The target was limonene-1,2-epoxide hydrolase from Actinomycetota.

Target sequence: MSEPHVSPEPPASSGPDPKPNPGPDSGTDTDTSSASEPRAVVRAFLTALERLDADAALALVSDDVVYQNVPLPPARGRVAVEKQLRWMLRHGTGFEARIHHLAADGPVVLTERTDVLRAGSWEAEFWVCGTFEVRDGRVVLWRDYFDWATFLAASARGAGRALFFQAAAAVAARRRNSP

Starting minibinder: QSMQYVFAATVLAAARLLVKLLAELGDDELREAITEQARETIERLMEDDDDDFDYEEFERIVQSA

Folding the sequences together gives this model.
């Protein structure tokens, strides 16, 4: 407890800096003012997916969105992307996107993540780099790059564990009911 | 849809490996249960597609180990 510490609950005021410039900086806006907002949109989108909240995620997607797992063909347009997203969220019971790095270059957001997919007892973890593009507060591109050998191995190992446990449980139940 | 086939392929590969391993251990009931669970999983993954997936061939492939 040796930290020099101010009182615990700051009652107050935020005001060591009465810097009054929240001004919209002209409000007529430049792309500079939106640089941090693209990152916030991407974080919100990934957080909605972690909550398995398809409606919240799709509210952050444009009508002209493109979703791609390279090198597979992309899904283009909100209808196609919604179909894929709802399929994934219907079959999944968990998603994590552990962001290691997130950086913006104007409207483009580059992410390095470890993603975890869960469906019941199945689990697969893989490292992924993804490029997002954000316009008008909505994702217009989500393009993921990952090592397919690593992803397939993680997915197959997860499947093997899940199948074994499910099958072992089914056999055990039959044996209890059939002595 | 490409990802559902990718996931189905990993389930098939895992089932074949497990069935082959368990054949050496002689547990036929567990091997059959794994095949059944893998088939059910693939059926769920593919339910939004037309019915081109050959489930009978799937079982033959898994049990050939």
């Amino acid at each position: 407890m040796s930290e020099p510490h101010v009182s615990p609950e700051p009652p107050a005021s935020s005001g060591p800096d009465p810097k009054p410039n929240p001004g919209p900086d002209s409000g007529t806006d430049t792309d500079t003012s939106s640089a941090s907002e693209p990152r916030a949109v991407v974080r919100a989108f990934l957080t909605a997916l972690e909550r398995l909240d398809a409606d919240a995620a799709l509210a952050l997607v444009s009508d002209d969105v493109v979703y791609q797992n390279v090198p597979l063909p992309p899904a283009r347009g909100r209808v196609a992307v919604e179909k894929q997203l709802r399929w994934m969220l219907r079959h999944g019971t968990g998603f994590e996107a552990r962001i290691h790095h997130l950086a913006a270059d104007g409207p483009v957001v580059l992410t390095e993540r470890t993603d975890v997919l869960r469906a019941g007892s199945w689990e697969a973890e893989f490292w992924v780099c993804g490029t997002f593009e954000v316009r008008d507060g909505r994702v217009v591109l989500w393009r993921d790059y990952f090592d397919w050998a690593t992803f397939l191995a993680a997915s197959a190992r997860g499947a093997g564990r899940a199948l074994f446990f499910q099958a072992a449980a089914a056999v055990a139940a039959r044996r209890r009911n059939s002595p | 849809q490409s990802m559902q086939y990718v996931f189905a392929a990993t389930v098939l590969a895992a089932a074949r490996l497990l069935v082959k391993l368990l054949a050496e251990l002689g547990d036929d009931e567990l091997r059959e249960a794994i095949t059944e669970q893998a088939r059910e999983t693939i059926e769920r993954l593919m339910e939004d597609d037309d019915d081109d997936f050959d489930y009978e061939e799937f079982e033959r492939i898994v049990q050939s180990a």

Nothing here was measured; all structures and effects on binding were predicted by computation.

## Variant 1

The binder's edits were A to G at position 14, E to D at 29, L to E at 30 and E to L at 47. On the target, the alanine had touched A159, glutamate 29 V171 and R175, and the leucine A167 and A168; glutamate 47 only grazed R90.

Predicted affinity decreased sharply. No reliable complex emerged, but glycine may have loosened the first helix, and a charge probably suited the target's alanine patch poorly.

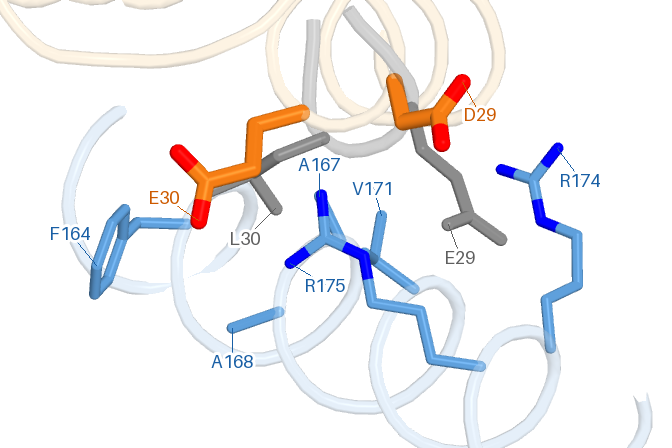
E to D at position 29 and L to E at 30 near target A167, V171 and R175, with old side chains gray, new ones orange and target residues blue. In every panel, a dashed line is a polar contact in that particular model; the description keeps to bonds found in a majority of the models.

## Variant 2

Q to W at position 1 and M to F at 3 replaced residues lying against the target's Q84 and its W148 and F151, respectively.

The variant underperformed the starting design in silico. The tryptophan moved to target L72, while the phenylalanine kept methionine's partners and added target N69 and M88. These contacts did not explain the loss.

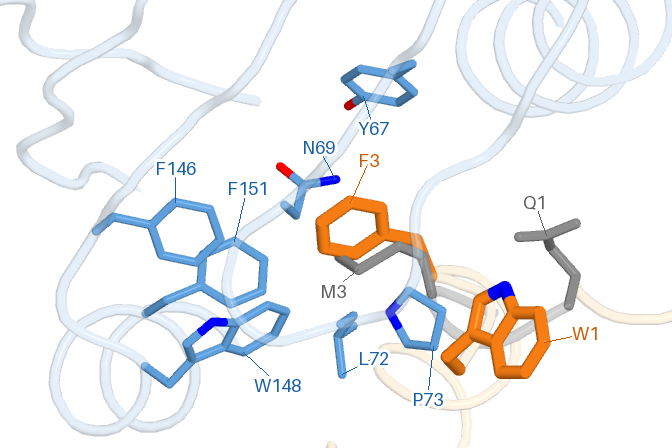
M to F at position 3 and Q to W at 1, with target N69, L72, W148 and F151.

## Variant 3

This variant combined A to L at position 14, A to D at 15, D to K at 27 and R to Q at 44. In order, the originals touched target A159, skimmed L163, formed a salt bridge with R175 and made a backbone hydrogen bond with H91.

It was far less likely to bind, by the model, and its placement was uncertain. Lysine may have repelled the target's arginine, and leucine may have crowded a tight spot.

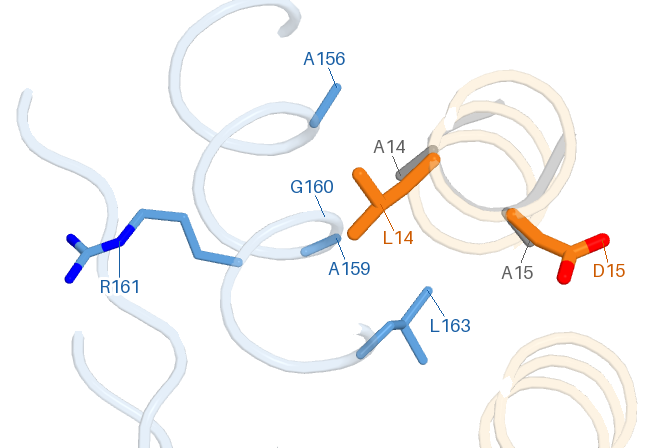
A to L at position 14 and A to D at 15, overlaid on the earlier pose near target A159 and L163.

## Variant 4

T to V at position 10 came with E to D at 56. The threonine had rested on target S155 and A156; the glutamate, in the third helix, had no lasting partner.

Predicted affinity increased, and this became the incumbent. Valine kept the same neighbors, while binder L30 gained target F164, and binder L45 and E47 reached target H91. Trading a hydroxyl for a methyl plausibly improved packing at similar size, though neither edit was tested alone.

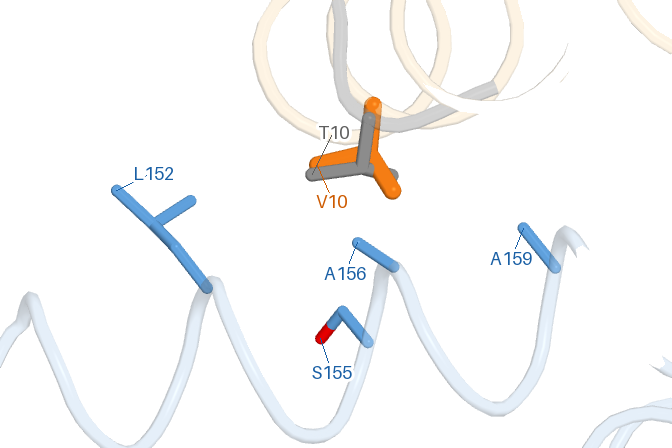
T to V at position 10 beside target S155 and A156.

## Variant 5

The edits were M to R at position 3, V to E at 11, E to Q at 29 and L to Y at 30. On the target, methionine had met W148 and F151, valine brushed L163, glutamate paired with R174 and R175, and leucine covered F164, A167 and A168.

This was a much poorer predicted binder than the incumbent, with no dependable arrangement. It probably suffered from adding charges at nonpolar sites while removing one that formed salt bridges.

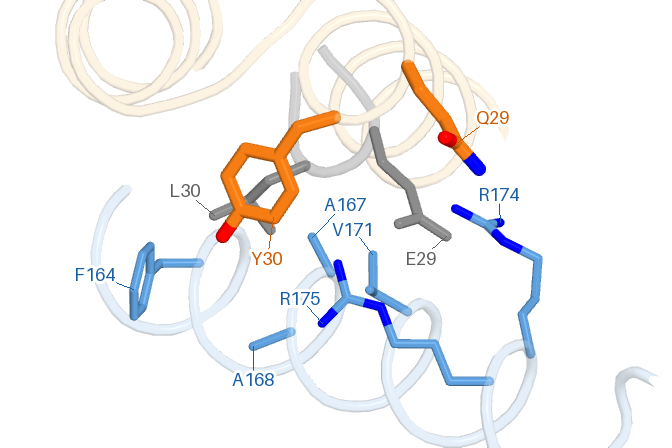
L to Y at position 30 and E to Q at 29, superimposed on the earlier pose by target F164, R174 and R175.

## Variant 6

A to Y at position 14 and Q to A at 37 altered a contact with target A159 and another with target Q166 and A167.

The variant was predicted to bind far more weakly and could not be placed confidently. I suspect tyrosine was too large where the binder and target helices met.

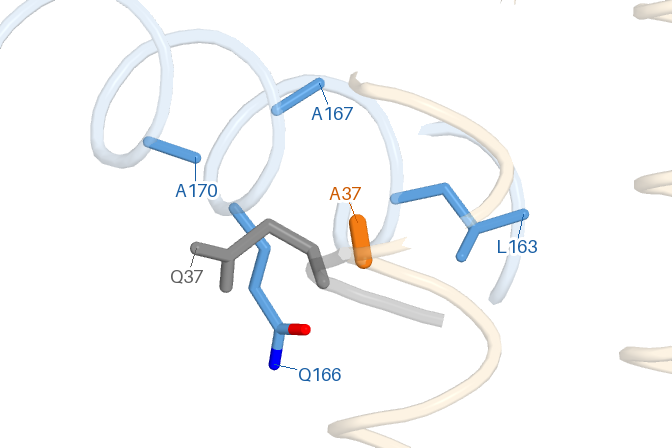
Q to A at position 37 near target Q166 and A167.

## Variant 7

Next came Q to F at position 1, V to L at 10, V to F at 11 and A to F at 15. The incumbent's Q1 touched target K83, its V10 met target S155 and A156, and the other two grazed target L163.

The result underperformed badly in silico. Without a trustworthy structure, I can only infer that extra bulk held the first helix off the target.

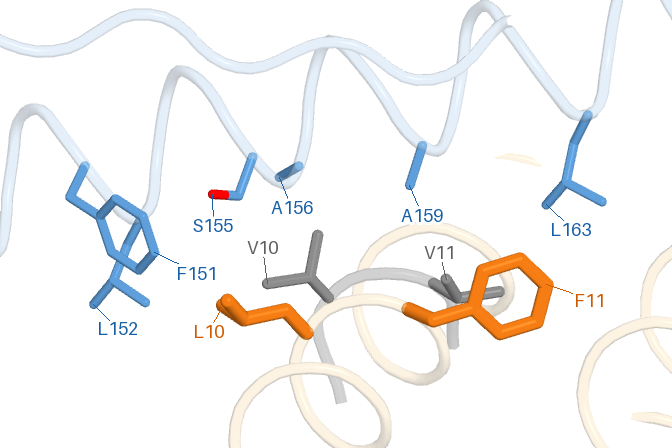
V to L at position 10 and V to F at 11, with target S155, A156 and L163.

## Variant 8

M to L at position 3, V to H at 10 and I to Y at 34 changed the residues facing target W148 and F151, S155 and A156, and A167, respectively.

Predicted affinity fell steeply, leaving no credible binding mode. Rings may not have fitted opposite the target's serine and alanines, whose small side chains let helices approach closely.

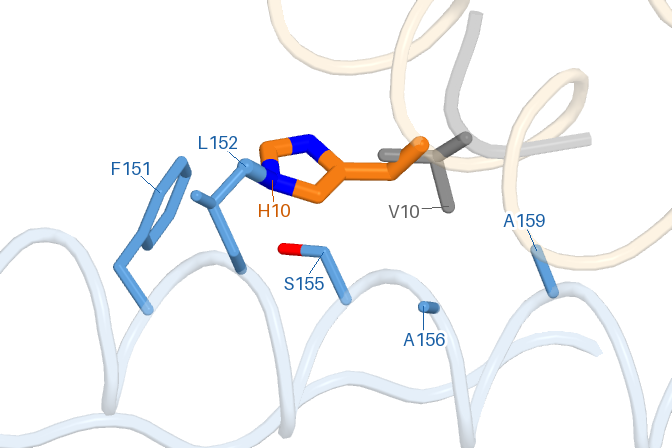
V to H at position 10 among target S155, A156 and A159.

## Variant 9

This variant carried V to A at position 11, L to F at 30, I to Y at 34 and L to W at 45. The valine had skimmed target L163, positions 30 and 34 shared target A167, and leucine 45 lay on target W87 and H91.

The model rated it much less likely to bind and gave no clear placement. Three new aromatics may have overfilled the second helix's binding face.

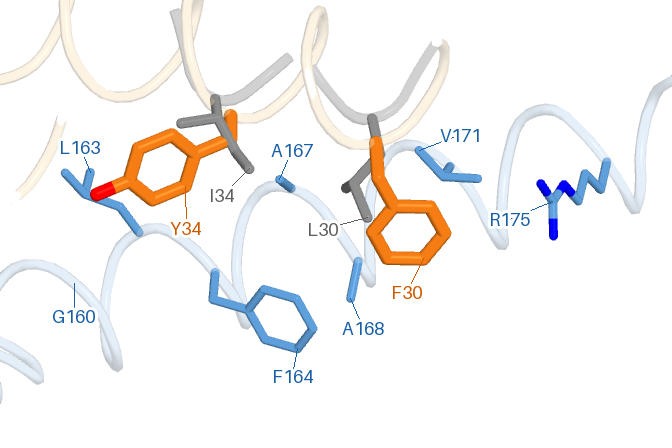
L to F at position 30 and I to Y at 34 near target F164, A167 and A168.

## Variant 10

M to R at position 3 accompanied V to A at 6 and A to L at 14. Methionine had contacted target W148 and F151, valine lightly met the same patch, and alanine faced target A159.

Binding was predicted to be far weaker, with no reliable geometry. Both the arginine and the leucine had appeared in earlier large losses, suggesting misplaced charge or crowding without separating them.

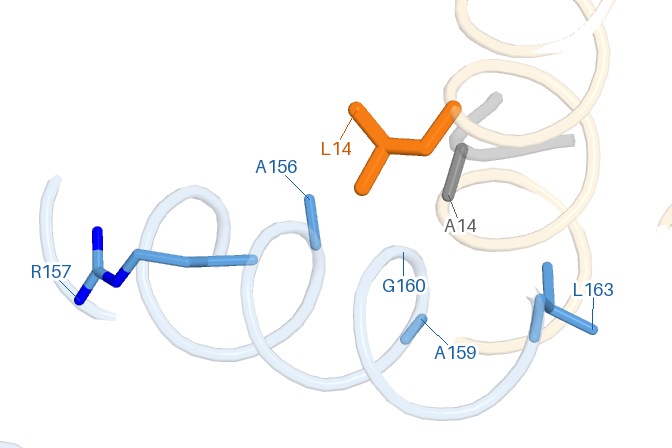
A to L at position 14, laid over the earlier pose beside target A156, A159 and G160.

## Variant 11

The edits were Q to P at position 4, V to I at 6, I to A at 34 and Y to F at 55. Glutamine had touched target W87 and isoleucine target A167. Valine only brushed target L72, W148, F151 and L152, and tyrosine made no persistent contact.

The variant outperformed the incumbent in silico and replaced it. Proline, often tolerated in a helix's first turn, stayed on target W87. Binder I6 settled against target W148, while binder A34 scarcely reached target A167. The longer side chain at 6 may have filled a gap, but no edit was isolated.

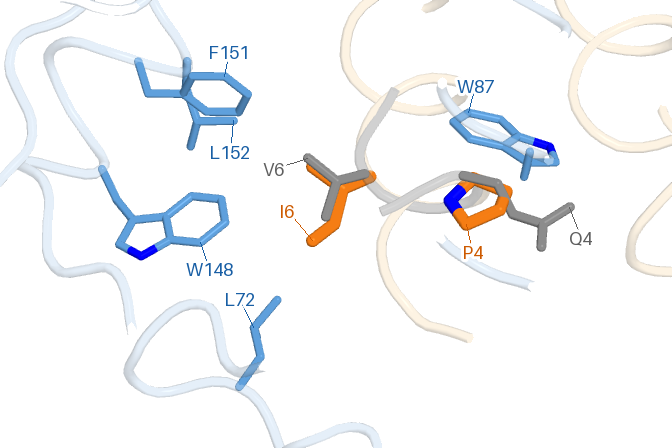
V to I at position 6 and Q to P at 4, with target L72, W87 and W148.

## Variant 12

E to D at position 24, R to S at 44 and D to V at 49 affected peripheral residues. The glutamate had no regular partner, the arginine now barely met target H91, and the aspartate grazed target K83.

This was a better predicted binder, and all three edits were kept. Binder V49 lay against target W87, binder I6 added target L72, and the other edited sites changed little. A nonpolar loop residue covering the tryptophan ring was a plausible, unproven cause.

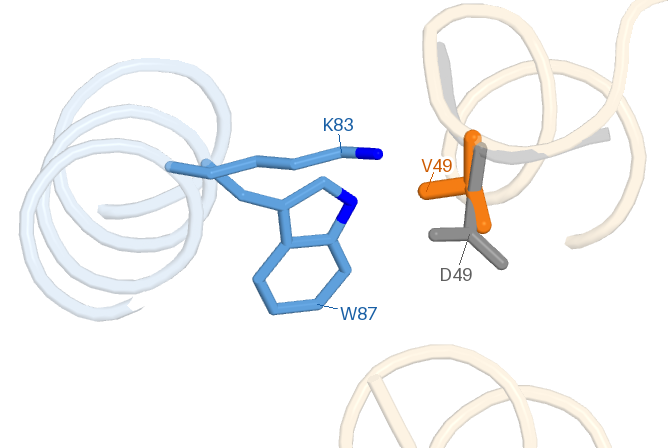
D to V at position 49 near target K83 and W87.

## Variant 13

Q to L at position 1 was paired with F to L at 7. Glutamine had touched target Q84, and phenylalanine sat among target W87, W122 and F151.

Predicted affinity decreased. Binder L1 shifted to target L72, and binder L7 lost target W122. Leucine probably spanned the aromatic cluster less well, though the shift at position 1 had also accompanied the loss in variant 2.

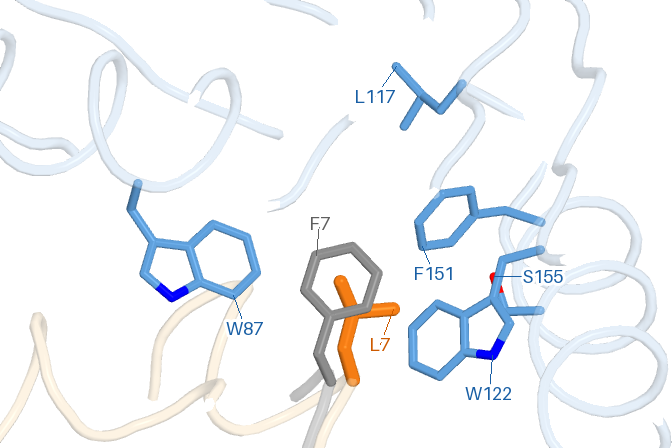
F to L at position 7 among target W87, W122 and F151.

## Variant 14

R to Q at position 16 changed a residue without a stable target contact, and Q to G at 37 one resting on target Q166.

The variant was predicted to bind more weakly. Glycine only skimmed target L163, and contacts elsewhere with target A156, F164 and R174 disappeared, although binder S44 gained a backbone hydrogen bond. Glycine may have both removed packing and softened the second helix.

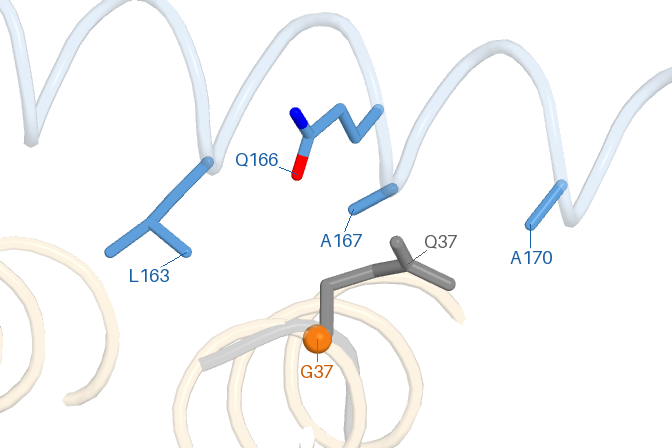
Q to G at position 37 beside target L163 and Q166.

## Variant 15

Q to G at position 37 returned, with Y to T at 5 and Q to N at 63. Only glutamine 37 had a steady partner, target Q166.

This variant underperformed the incumbent in silico. Glycine barely reached target L163 and Q166, and packing against target Q84, A156 and R90 was lost. Two losses with different companion edits pointed toward the glycine.

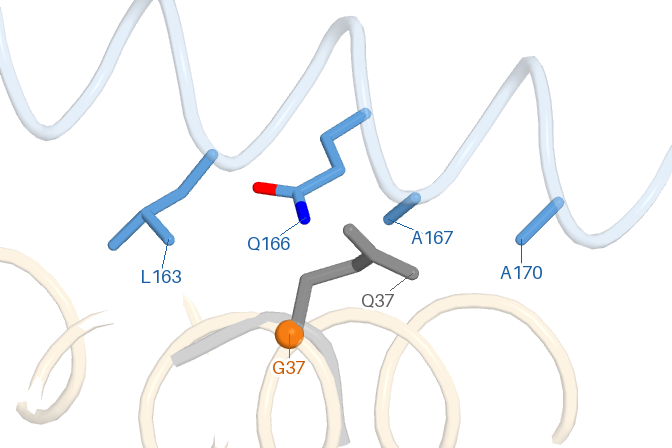
Q to G at position 37 with target L163, Q166 and A167.

## The final design and the target's preferences

Variant 12 was the best overall, a far better predicted binder than the start. It combined the edits of variants 4, 11 and 12, and its interface was modelled with confidence.

Final sequence: QSMPYIFAAVVLAAARLLVKLLADLGDDELREAATEQARETIESLMEDVDDDFDFDEFERIVQSA

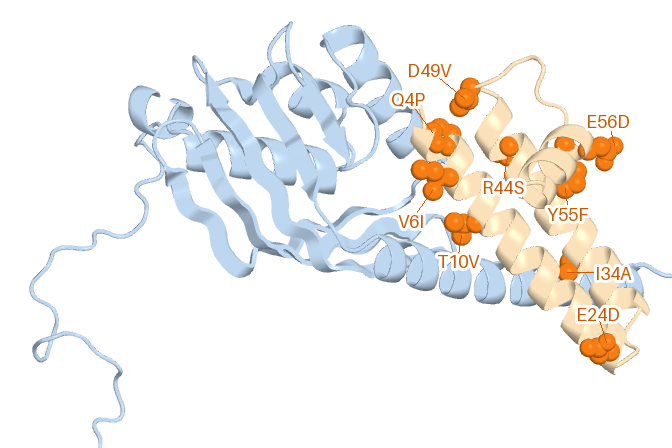
The final complex, with the target pale blue, the binder pale orange and side chains that differ from the start as orange spheres.

The predictions favored a nonpolar face of closely matched size. Against the target's aromatic W87, W122, W148 and F151, that meant the binder's M3, P4, I6 and a ring at 7, with its L45 and V49 also covering target W87. Along the target helix from S155 to A168, they favored compact binder residues at 10, 14 and 34, leucines at 18 and 30, and glutamine at 37. At the edges, the binder's acidic E29, E36, E47 and D48 paired with target R175, R174 and R90.

They disfavored variants with extra bulk at binder positions 10, 14, 30 or 34, charges on the nonpolar face, or glycine within the contacting helices. Because edits always came in groups, each positional preference remained an inference.